# A helical minibinder against a Bacillaceae VOC family protein

The target, a VOC family protein from Bacillaceae: MNRITHFEMQVANTEKTIEFYRTIFGWKIEPYGDYGYNFVTTDEEGVEVTGGILPSPDGQARVINTIEVTNLEESLEKVKENGGETIYPKMALPGRGFVAYCQDPEGLLFGLFQPNENA

The starting binder, of 93 residues: GLKEEVKARVELFLRVSRSMQKQAKKEGASEEVSAVFDEVEEVVKEAEKEMLEDIEKLSGEVLEEKVTYFYKLLPALLAILGHLVVELPKEKR

In silico complex, binder last:
Amino acid sequence: MNRITHFEMQVANTEKTIEFYRTIFGWKIEPYGDYGYNFVTTDEEGVEVTGGILPSPDGQARVINTIEVTNLEESLEKVKENGGETIYPKMALPGRGFVAYCQDPEGLLFGLFQPNENA
Amino acid sequence: GLKEEVKARVELFLRVSRSMQKQAKKEGASEEVSAVFDEVEEVVKEAEKEMLEDIEKLSGEVLEEKVTYFYKLLPALLAILGHLVVELPKEKR
């Protein structure tokens, strides 16, 4: 537990980014819908980490990691106690679990996900 | 200016979000999943309204803090939508 299970690469030019990672690393990258979002799989054998490549909504290139946790509310308290901050509070993802998004003391965005099939 | 930039960033967000929602519906996503898309869109629209008002009313460090938060909120909400539509960890899309 407490491992990265998802990442989002938010960039200005998704076509260039997709080509870069496909060419060098052979990542499987497939569009989801008709604009913007692309699924990324870097592990042919496992489904332990998933990713996305999509337009940056604020114009800045970044990677947002999501860490899987056992107890979201406990983890949020620890984030606050250790100099972090909640950016978006707990939200249910139906049938999957609960998420929240935070920043660390340096301002890096990251997510927390608590699996719960009854969400 | 800053108002035009905020509006443009929200427009980009909504274009991506609506594209994802349309695809999820094609795939048979539940009403509960569709409701998450609707809720996120409403959060973004309310945040846009508040940001545009703050730009008119505020200045200096207080305005800078609100702009900074707004520009962290948008990436976070898109990441939520990405997580909503991705299969974890047992299945592939």

The site was mostly β-sheet, bordered by loops. The binder's third helix lay across strands bearing the target's His6, Ile64 and Tyr101, its first helix followed the target loop from Tyr32 to Tyr37, and its second touched target Met91 and Pro94. All structures and outcomes here were model predictions, untested by experiment.

Every substitution was made in the binder. Each mutant was compared with the baseline, the best design up to that point.

## The helices against the sheet

The first mutant had glutamate in place of Val36, lysine in place of Leu78, tryptophan in place of Leu84 and leucine in place of Glu91. Of the two designs, the baseline was predicted to be much the better binder. Lys78 brought a charge against the target's nonpolar Leu54 and Pro57, a plausible cost, and binder residues 74 and 75 lost touch with that proline. Trp84 reached target Met91 but gave up a backbone hydrogen bond to Arg96.

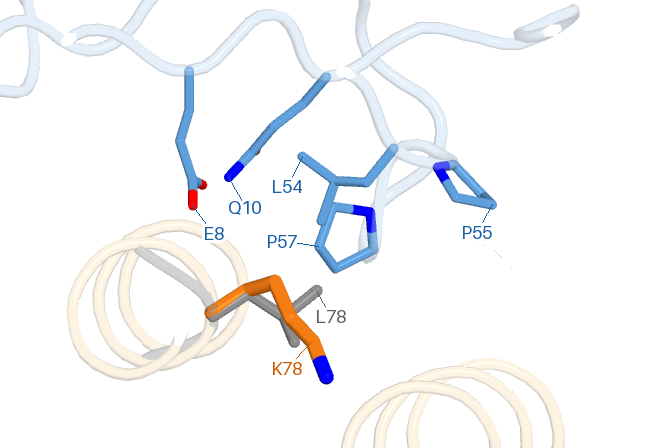
Lysine in place of Leu78 near target Leu54 and Pro57, with the old side chain gray, the new one orange and target residues blue. Dashes in these pictures mark polar contacts in a single prediction; the text counts only contacts that most of the models share.

With tyrosine in place of Leu12, isoleucine in place of Arg15, tyrosine in place of Lys72 and histidine in place of Gly82, predicted binding was far weaker. Tyr72 lacked the lysine's hydrogen bonds to target Gln103 and Gly107. His82 formed new ones to target His6, Glu8 and Tyr37, but its ring may have crowded a space that suited glycine.

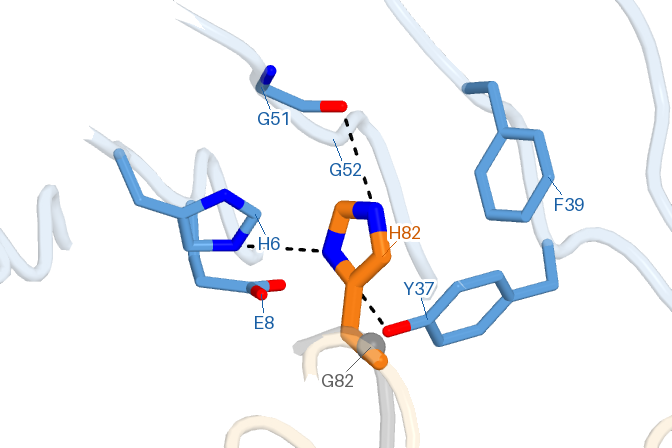
Histidine in place of Gly82, with target His6, Glu8 and Tyr37.

Should the binder carry methionine in place of Ser19, arginine in place of Ala79, tyrosine in place of Glu87 and asparagine in place of Leu88, its affinity was expected to fall. Met19 forfeited the serine's hydrogen bonds to target Asp34 and Tyr35. Arg79 paired with target Glu8, though burying so large a charged group may have cost more than it returned.

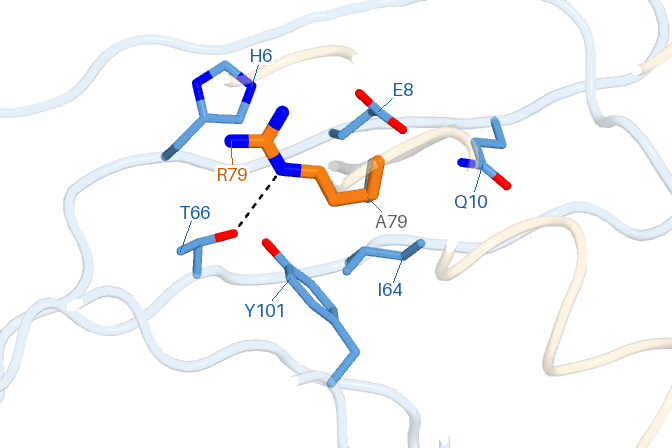
Arginine in place of Ala79, with target Glu8, Ile64 and Tyr101.

Versus the baseline, a mutant with asparagine in place of both Arg9 and Val86 was predicted to bind better. Asn86 stayed against target His6 and Phe39 and hydrogen-bonded to Tyr37, its amide suiting this partly polar patch. Asn9 kept target Pro57 but let go of Asp58. Neither substitution was tried alone, and both entered the new baseline.

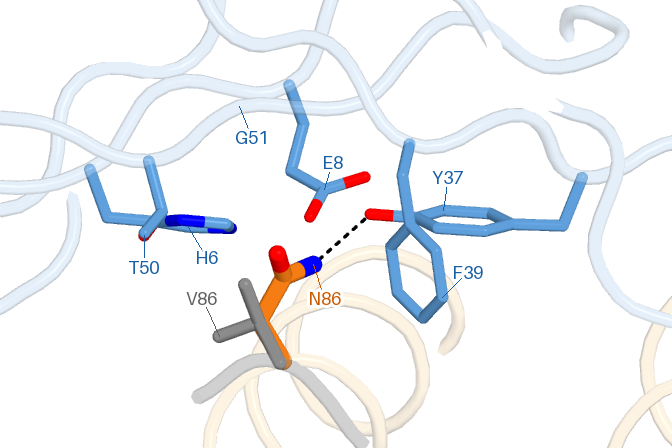
Asparagine in place of Val86, with target His6, Tyr37 and Phe39.

## Around target Ile87 and Tyr101

Arginine in place of Tyr69 and valine in place of Ala76 left the binder about equally potent in the model. Arg69 traded contact with target Ile87 for a salt bridge to Glu85, while Val76 extended from target Tyr101 to Ile87 and Leu109. Losses elsewhere, including the hydrogen bond from binder Lys72 to target Gly107, may have offset these gains. The baseline stood.

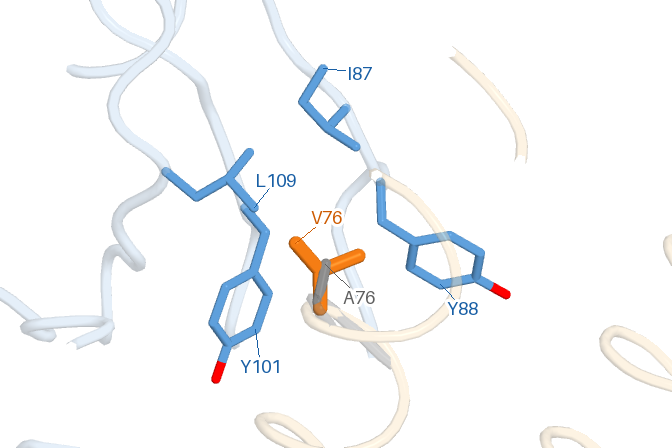
Valine in place of Ala76, with target Ile87, Tyr101 and Leu109.

Taken as a whole, a mutant with leucine in place of Glu27, valine in place of Lys72, asparagine in place of Ala76 and valine in place of Leu84 was predicted to bind less tightly. Hydrogen bonds to target Tyr32, Gln103 and Gly107 disappeared. Asn76 also set a polar amide against target Ile87 and Tyr101, probably a poor match for that hydrophobic surface.

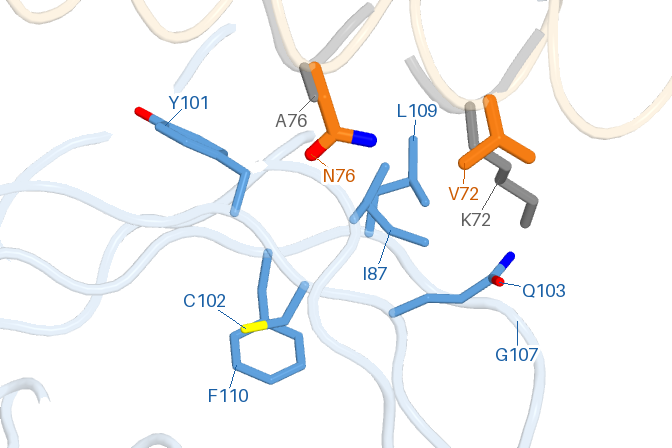
Valine in place of Lys72 and asparagine in place of Ala76, with target Ile87, Tyr101 and Gln103.

The next mutant had tyrosine in place of Gln23, Glu27, Val33 and His83. Of the two, the baseline was the better predicted binder. Tyr27 lost the glutamate's hold on target Tyr32. Tyr83 added target Thr66 and Val99 to the histidine's partners, but its greater length may have disturbed the fit, since binder Ala79 parted from target Glu8.

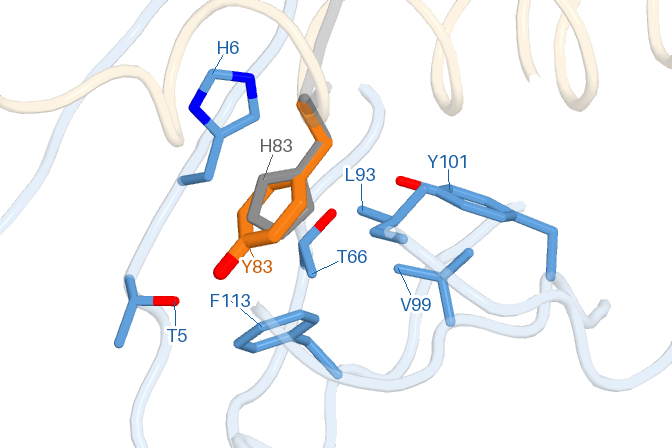
Tyrosine in place of His83, with target His6, Thr66, Val99 and Phe113.

With arginine in place of Tyr69, alanine in place of Pro75, valine in place of Ala76 and aspartate in place of Pro89, computed binding was stronger, and all four entered the baseline. Ala75 kept the backbone hydrogen bond to target Gln10, Asp89 met target Phe39, and binder Glu87 gained a salt bridge to target Arg96. Arg69 and Val76 had been neutral as a pair, so the gain probably depended on replacing one or both prolines. Proline lacks the backbone NH that a regular helix needs, and its removal may have let the helix settle better.

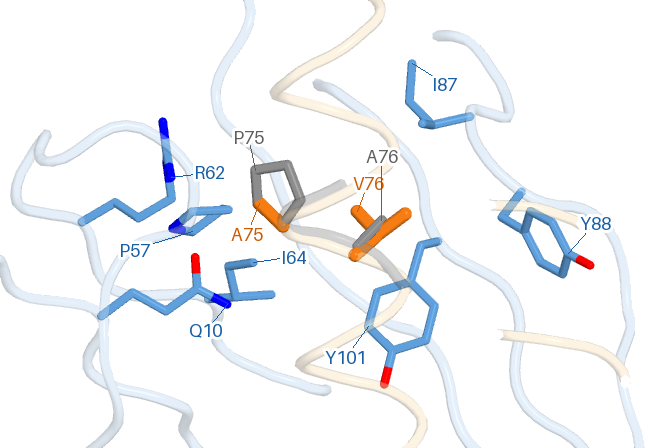
Alanine in place of Pro75 and valine in place of Ala76, with target Gln10, Arg62 and Tyr101.

## The centre and rim of the site

Should the binder carry phenylalanine in place of His83 and threonine in place of Asn86, its affinity was expected to hold steady. Phe83 spread onto target Thr5 and Val99, while Thr86 lost target Phe39 and the hydrogen bond to Tyr37. The two effects may have cancelled, and neither substitution was kept.

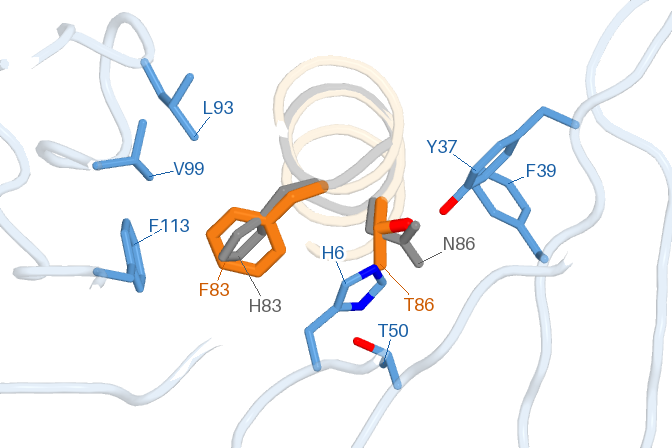
Phenylalanine in place of His83 and threonine in place of Asn86, with target His6, Tyr37 and Phe113.

Versus the baseline, a mutant with glutamine in place of Glu39, tyrosine in place of Leu78, isoleucine in place of Ala79 and alanine in place of Leu84 was predicted to bind far worse. Ala84 no longer reached target Leu93. Tyr78 and Ile79 added bulk without finding new partners, which suggested crowding against the sheet.

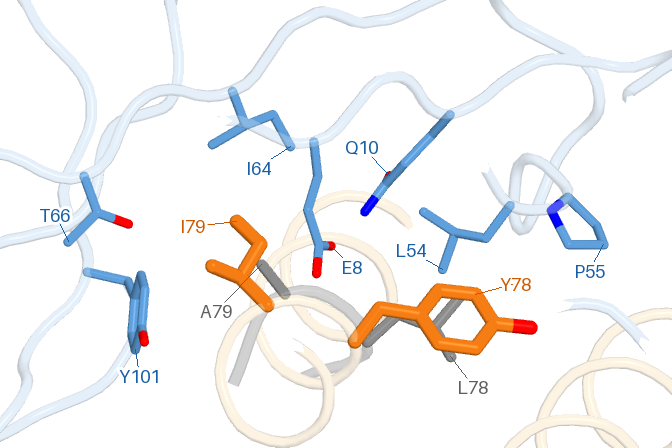
Isoleucine in place of Ala79 and tyrosine in place of Leu78, with target Leu54, Ile64 and Tyr101.

Glutamine in place of Glu27 and aspartate in place of Glu32 left predicted potency about the same. Gln27 only grazed target Tyr32, and Asp32 still rested on target Pro94. These rim positions seemed tolerant of conservative changes.

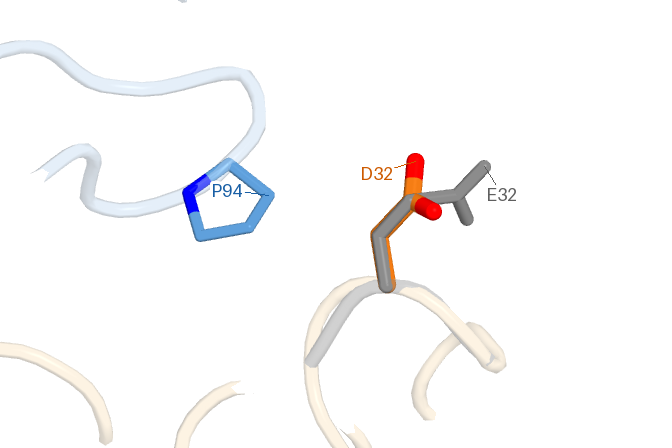
Aspartate in place of Glu32, beside target Pro94.

A mutant with alanine in place of Val33 and tyrosine in place of Ile80 was modelled as binding about as tightly as the baseline. Position 33 remained marginal. Tyr80 left target Tyr88, reached Leu93 and Val99, and hydrogen-bonded to the backbone of Ala92. This patch apparently had room for a ring without needing one.

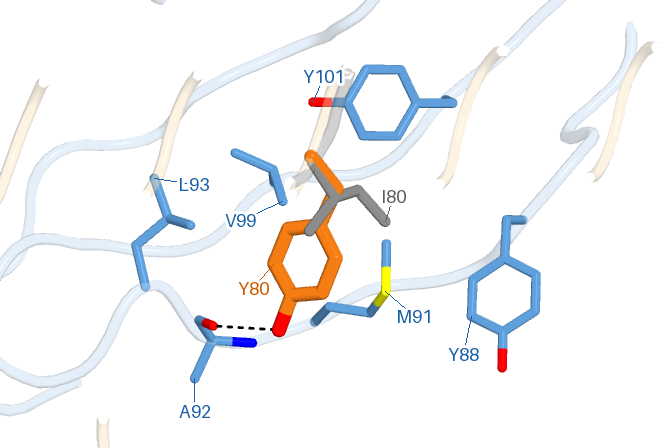
Tyrosine in place of Ile80, with target Met91, Ala92 and Val99.

Aspartate in place of Ser34 came next, with tyrosine in place of Arg69. Of mutant and baseline, neither was the better predicted binder. Position 34 stayed clear of the target. Tyr69 exchanged the salt bridge to target Glu85 for a hydrogen bond and contact with Ile87, seemingly an even trade.

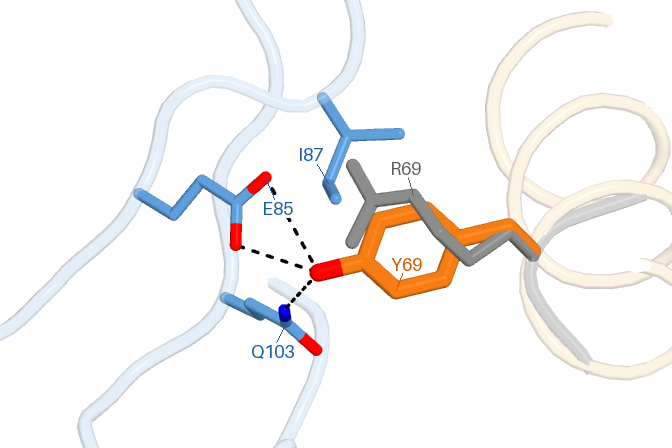
Tyrosine in place of Arg69, with target Glu85 and Ile87.

With isoleucine in place of Arg15 and methionine in place of Leu77, computed binding was about unchanged. Ile15 still lay against target Tyr35 and Met77 against target Tyr88, so both rings seemed to accept different aliphatic partners. The baseline was retained.

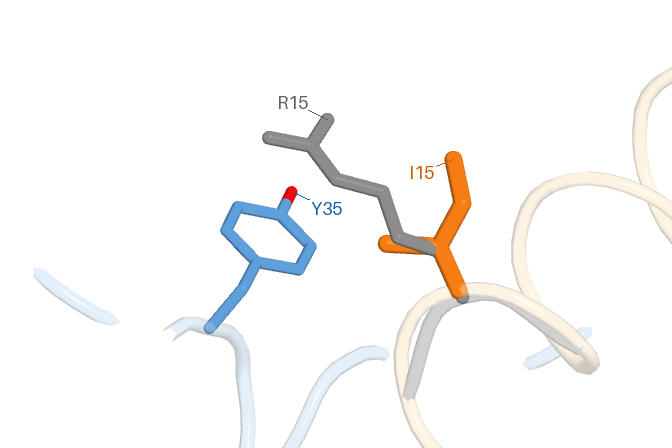
Isoleucine in place of Arg15, beside target Tyr35.

## Along the third helix and its neighbours

Should the binder carry asparagine in place of Arg69, phenylalanine in place of Lys72, asparagine in place of Ala75 and tyrosine in place of Val76, its affinity was expected to drop. The salt bridge to target Glu85 and the hydrogen bond to Gln103 both vanished, while Tyr76 shifted from target Leu109 toward Tyr88. All three mutants that replaced binder Lys72 had fared poorly, hinting that its amine mattered, though each carried other substitutions.

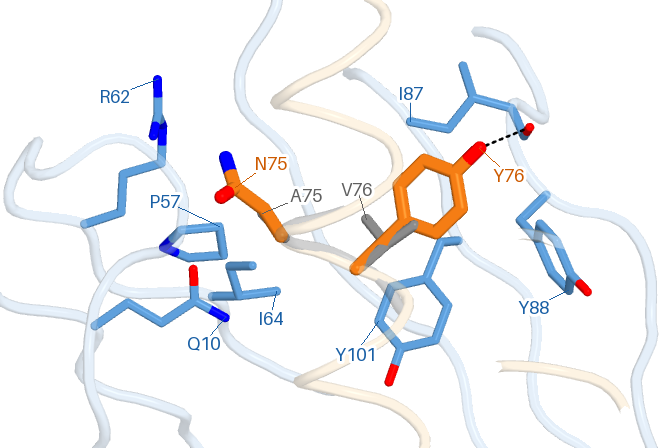
Asparagine in place of Ala75 and tyrosine in place of Val76, with target Gln10, Ile87 and Tyr88.

Versus the baseline, a mutant with alanine in place of Lys49, methionine in place of Ile80, valine in place of Asn86 and glutamate in place of Asp89 was predicted to bind equally well. Met80 exchanged target Tyr88 for Leu93, and Glu89 moved from target Phe39 to Tyr32. Val86 touched target Tyr37 without the amide's hydrogen bond, which therefore appeared dispensable in this setting.

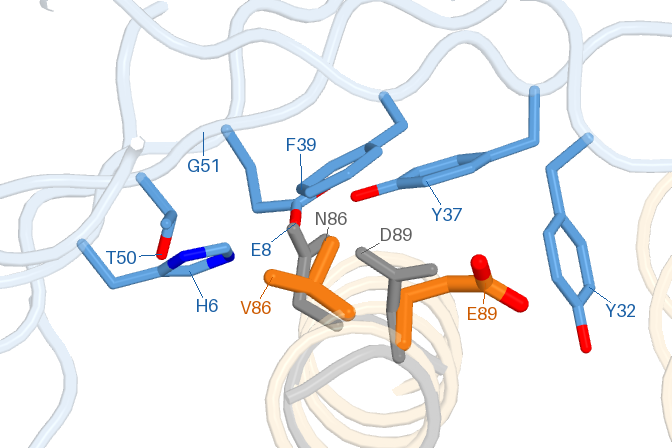
Valine in place of Asn86 and glutamate in place of Asp89, with target Tyr32, Tyr37 and Phe39.

Serine in place of Arg15 and histidine in place of Asn86 left the binder about as potent in the model. Ser15 still met target Tyr35. His86 kept the hydrogen bond to target Tyr37 and added another to the backbone of Gly51, with no evident return.

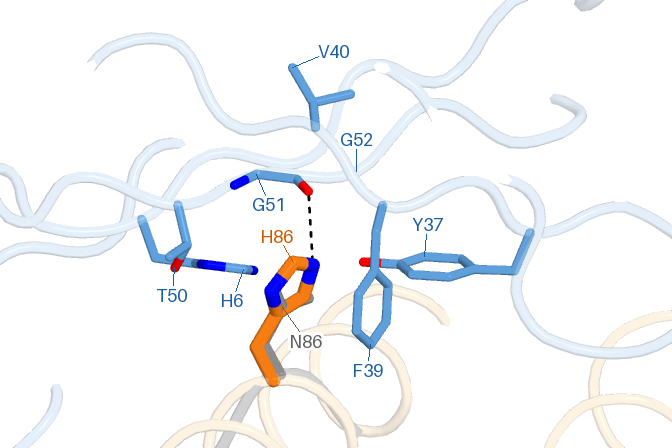
Histidine in place of Asn86, with target Tyr37, Phe39 and Gly51.

Taken together, alanine in place of Val40 and phenylalanine in place of Tyr71 were predicted to leave binding about as tight. Val40 had only brushed target Met91. Phe71 retained target Pro57 and Asp58, suggesting that the tyrosine's hydroxyl added little.

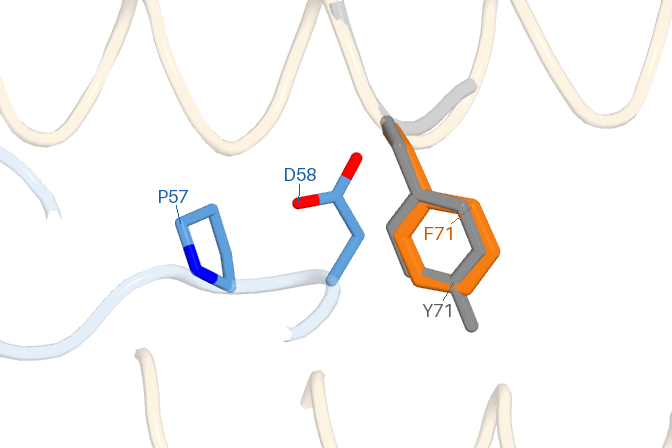
Phenylalanine in place of Tyr71, with target Pro57 and Asp58.

Another mutant had lysine in place of Glu39, alanine in place of Val76, leucine in place of Ile80 and valine in place of Asn86. Neither it nor the baseline emerged as the better predicted binder. Lys39 still touched target Met91 despite the reversed charge. Ala76 lost target Ile87 and Leu109, while Leu80 gained target Leu93 and Val99, perhaps in compensation. The baseline stood.

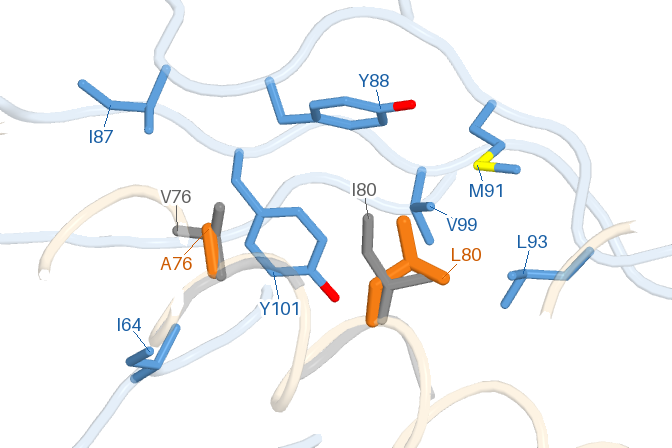
Leucine in place of Ile80 and alanine in place of Val76, with target Ile87, Leu93, Val99 and Tyr101.

## The interface as a whole

The best design was the eighth mutant, carrying Asn9, Arg69, Ala75, Val76, Asn86 and Asp89. It was predicted to bind far better than the starting binder, with a confidently modelled interface.

Its sequence: GLKEEVKANVELFLRVSRSMQKQAKKEGASEEVSAVFDEVEEVVKEAEKEMLEDIEKLSGEVLEEKVTRFYKLLAVLLAILGHLVNELDKEKR

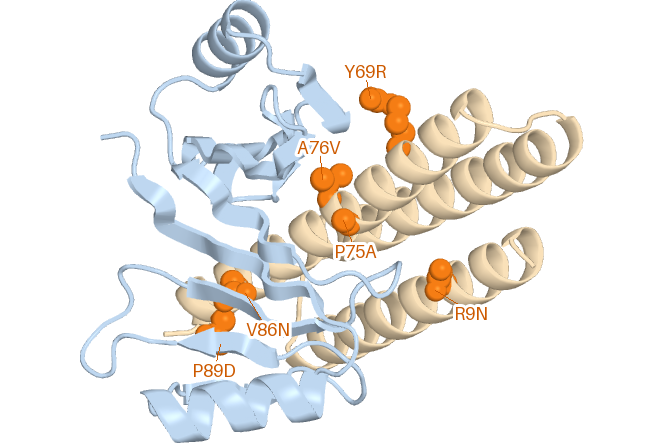
The final complex, with the target pale blue, the binder pale orange and side chains that differ from the start as orange spheres.

The predictions favored a third helix without its prolines at 75 and 89, fitted closely to the sheet, although most substitutions were judged only in combination. On the binder, the best design kept small residues at 75, 79 and 82, and leucines at 78 and 84 against target Leu54 and Leu93. Alanine or valine suited position 76, a larger hydrophobic side chain suited 80, and histidine or phenylalanine suited 83. Polar anchors came from binder Lys72 to target Gln103, binder Ser19 to the target's Asp34 loop, and binder Glu87 to target Arg96. Position 69 accepted arginine or tyrosine beside target Glu85, while 15 and 86 were permissive.

The predictions argued against bulk at 79 and 82, lysine or tyrosine at 78, and the loss of Lys72. Additional contacts alone were a poor guide to predicted affinity.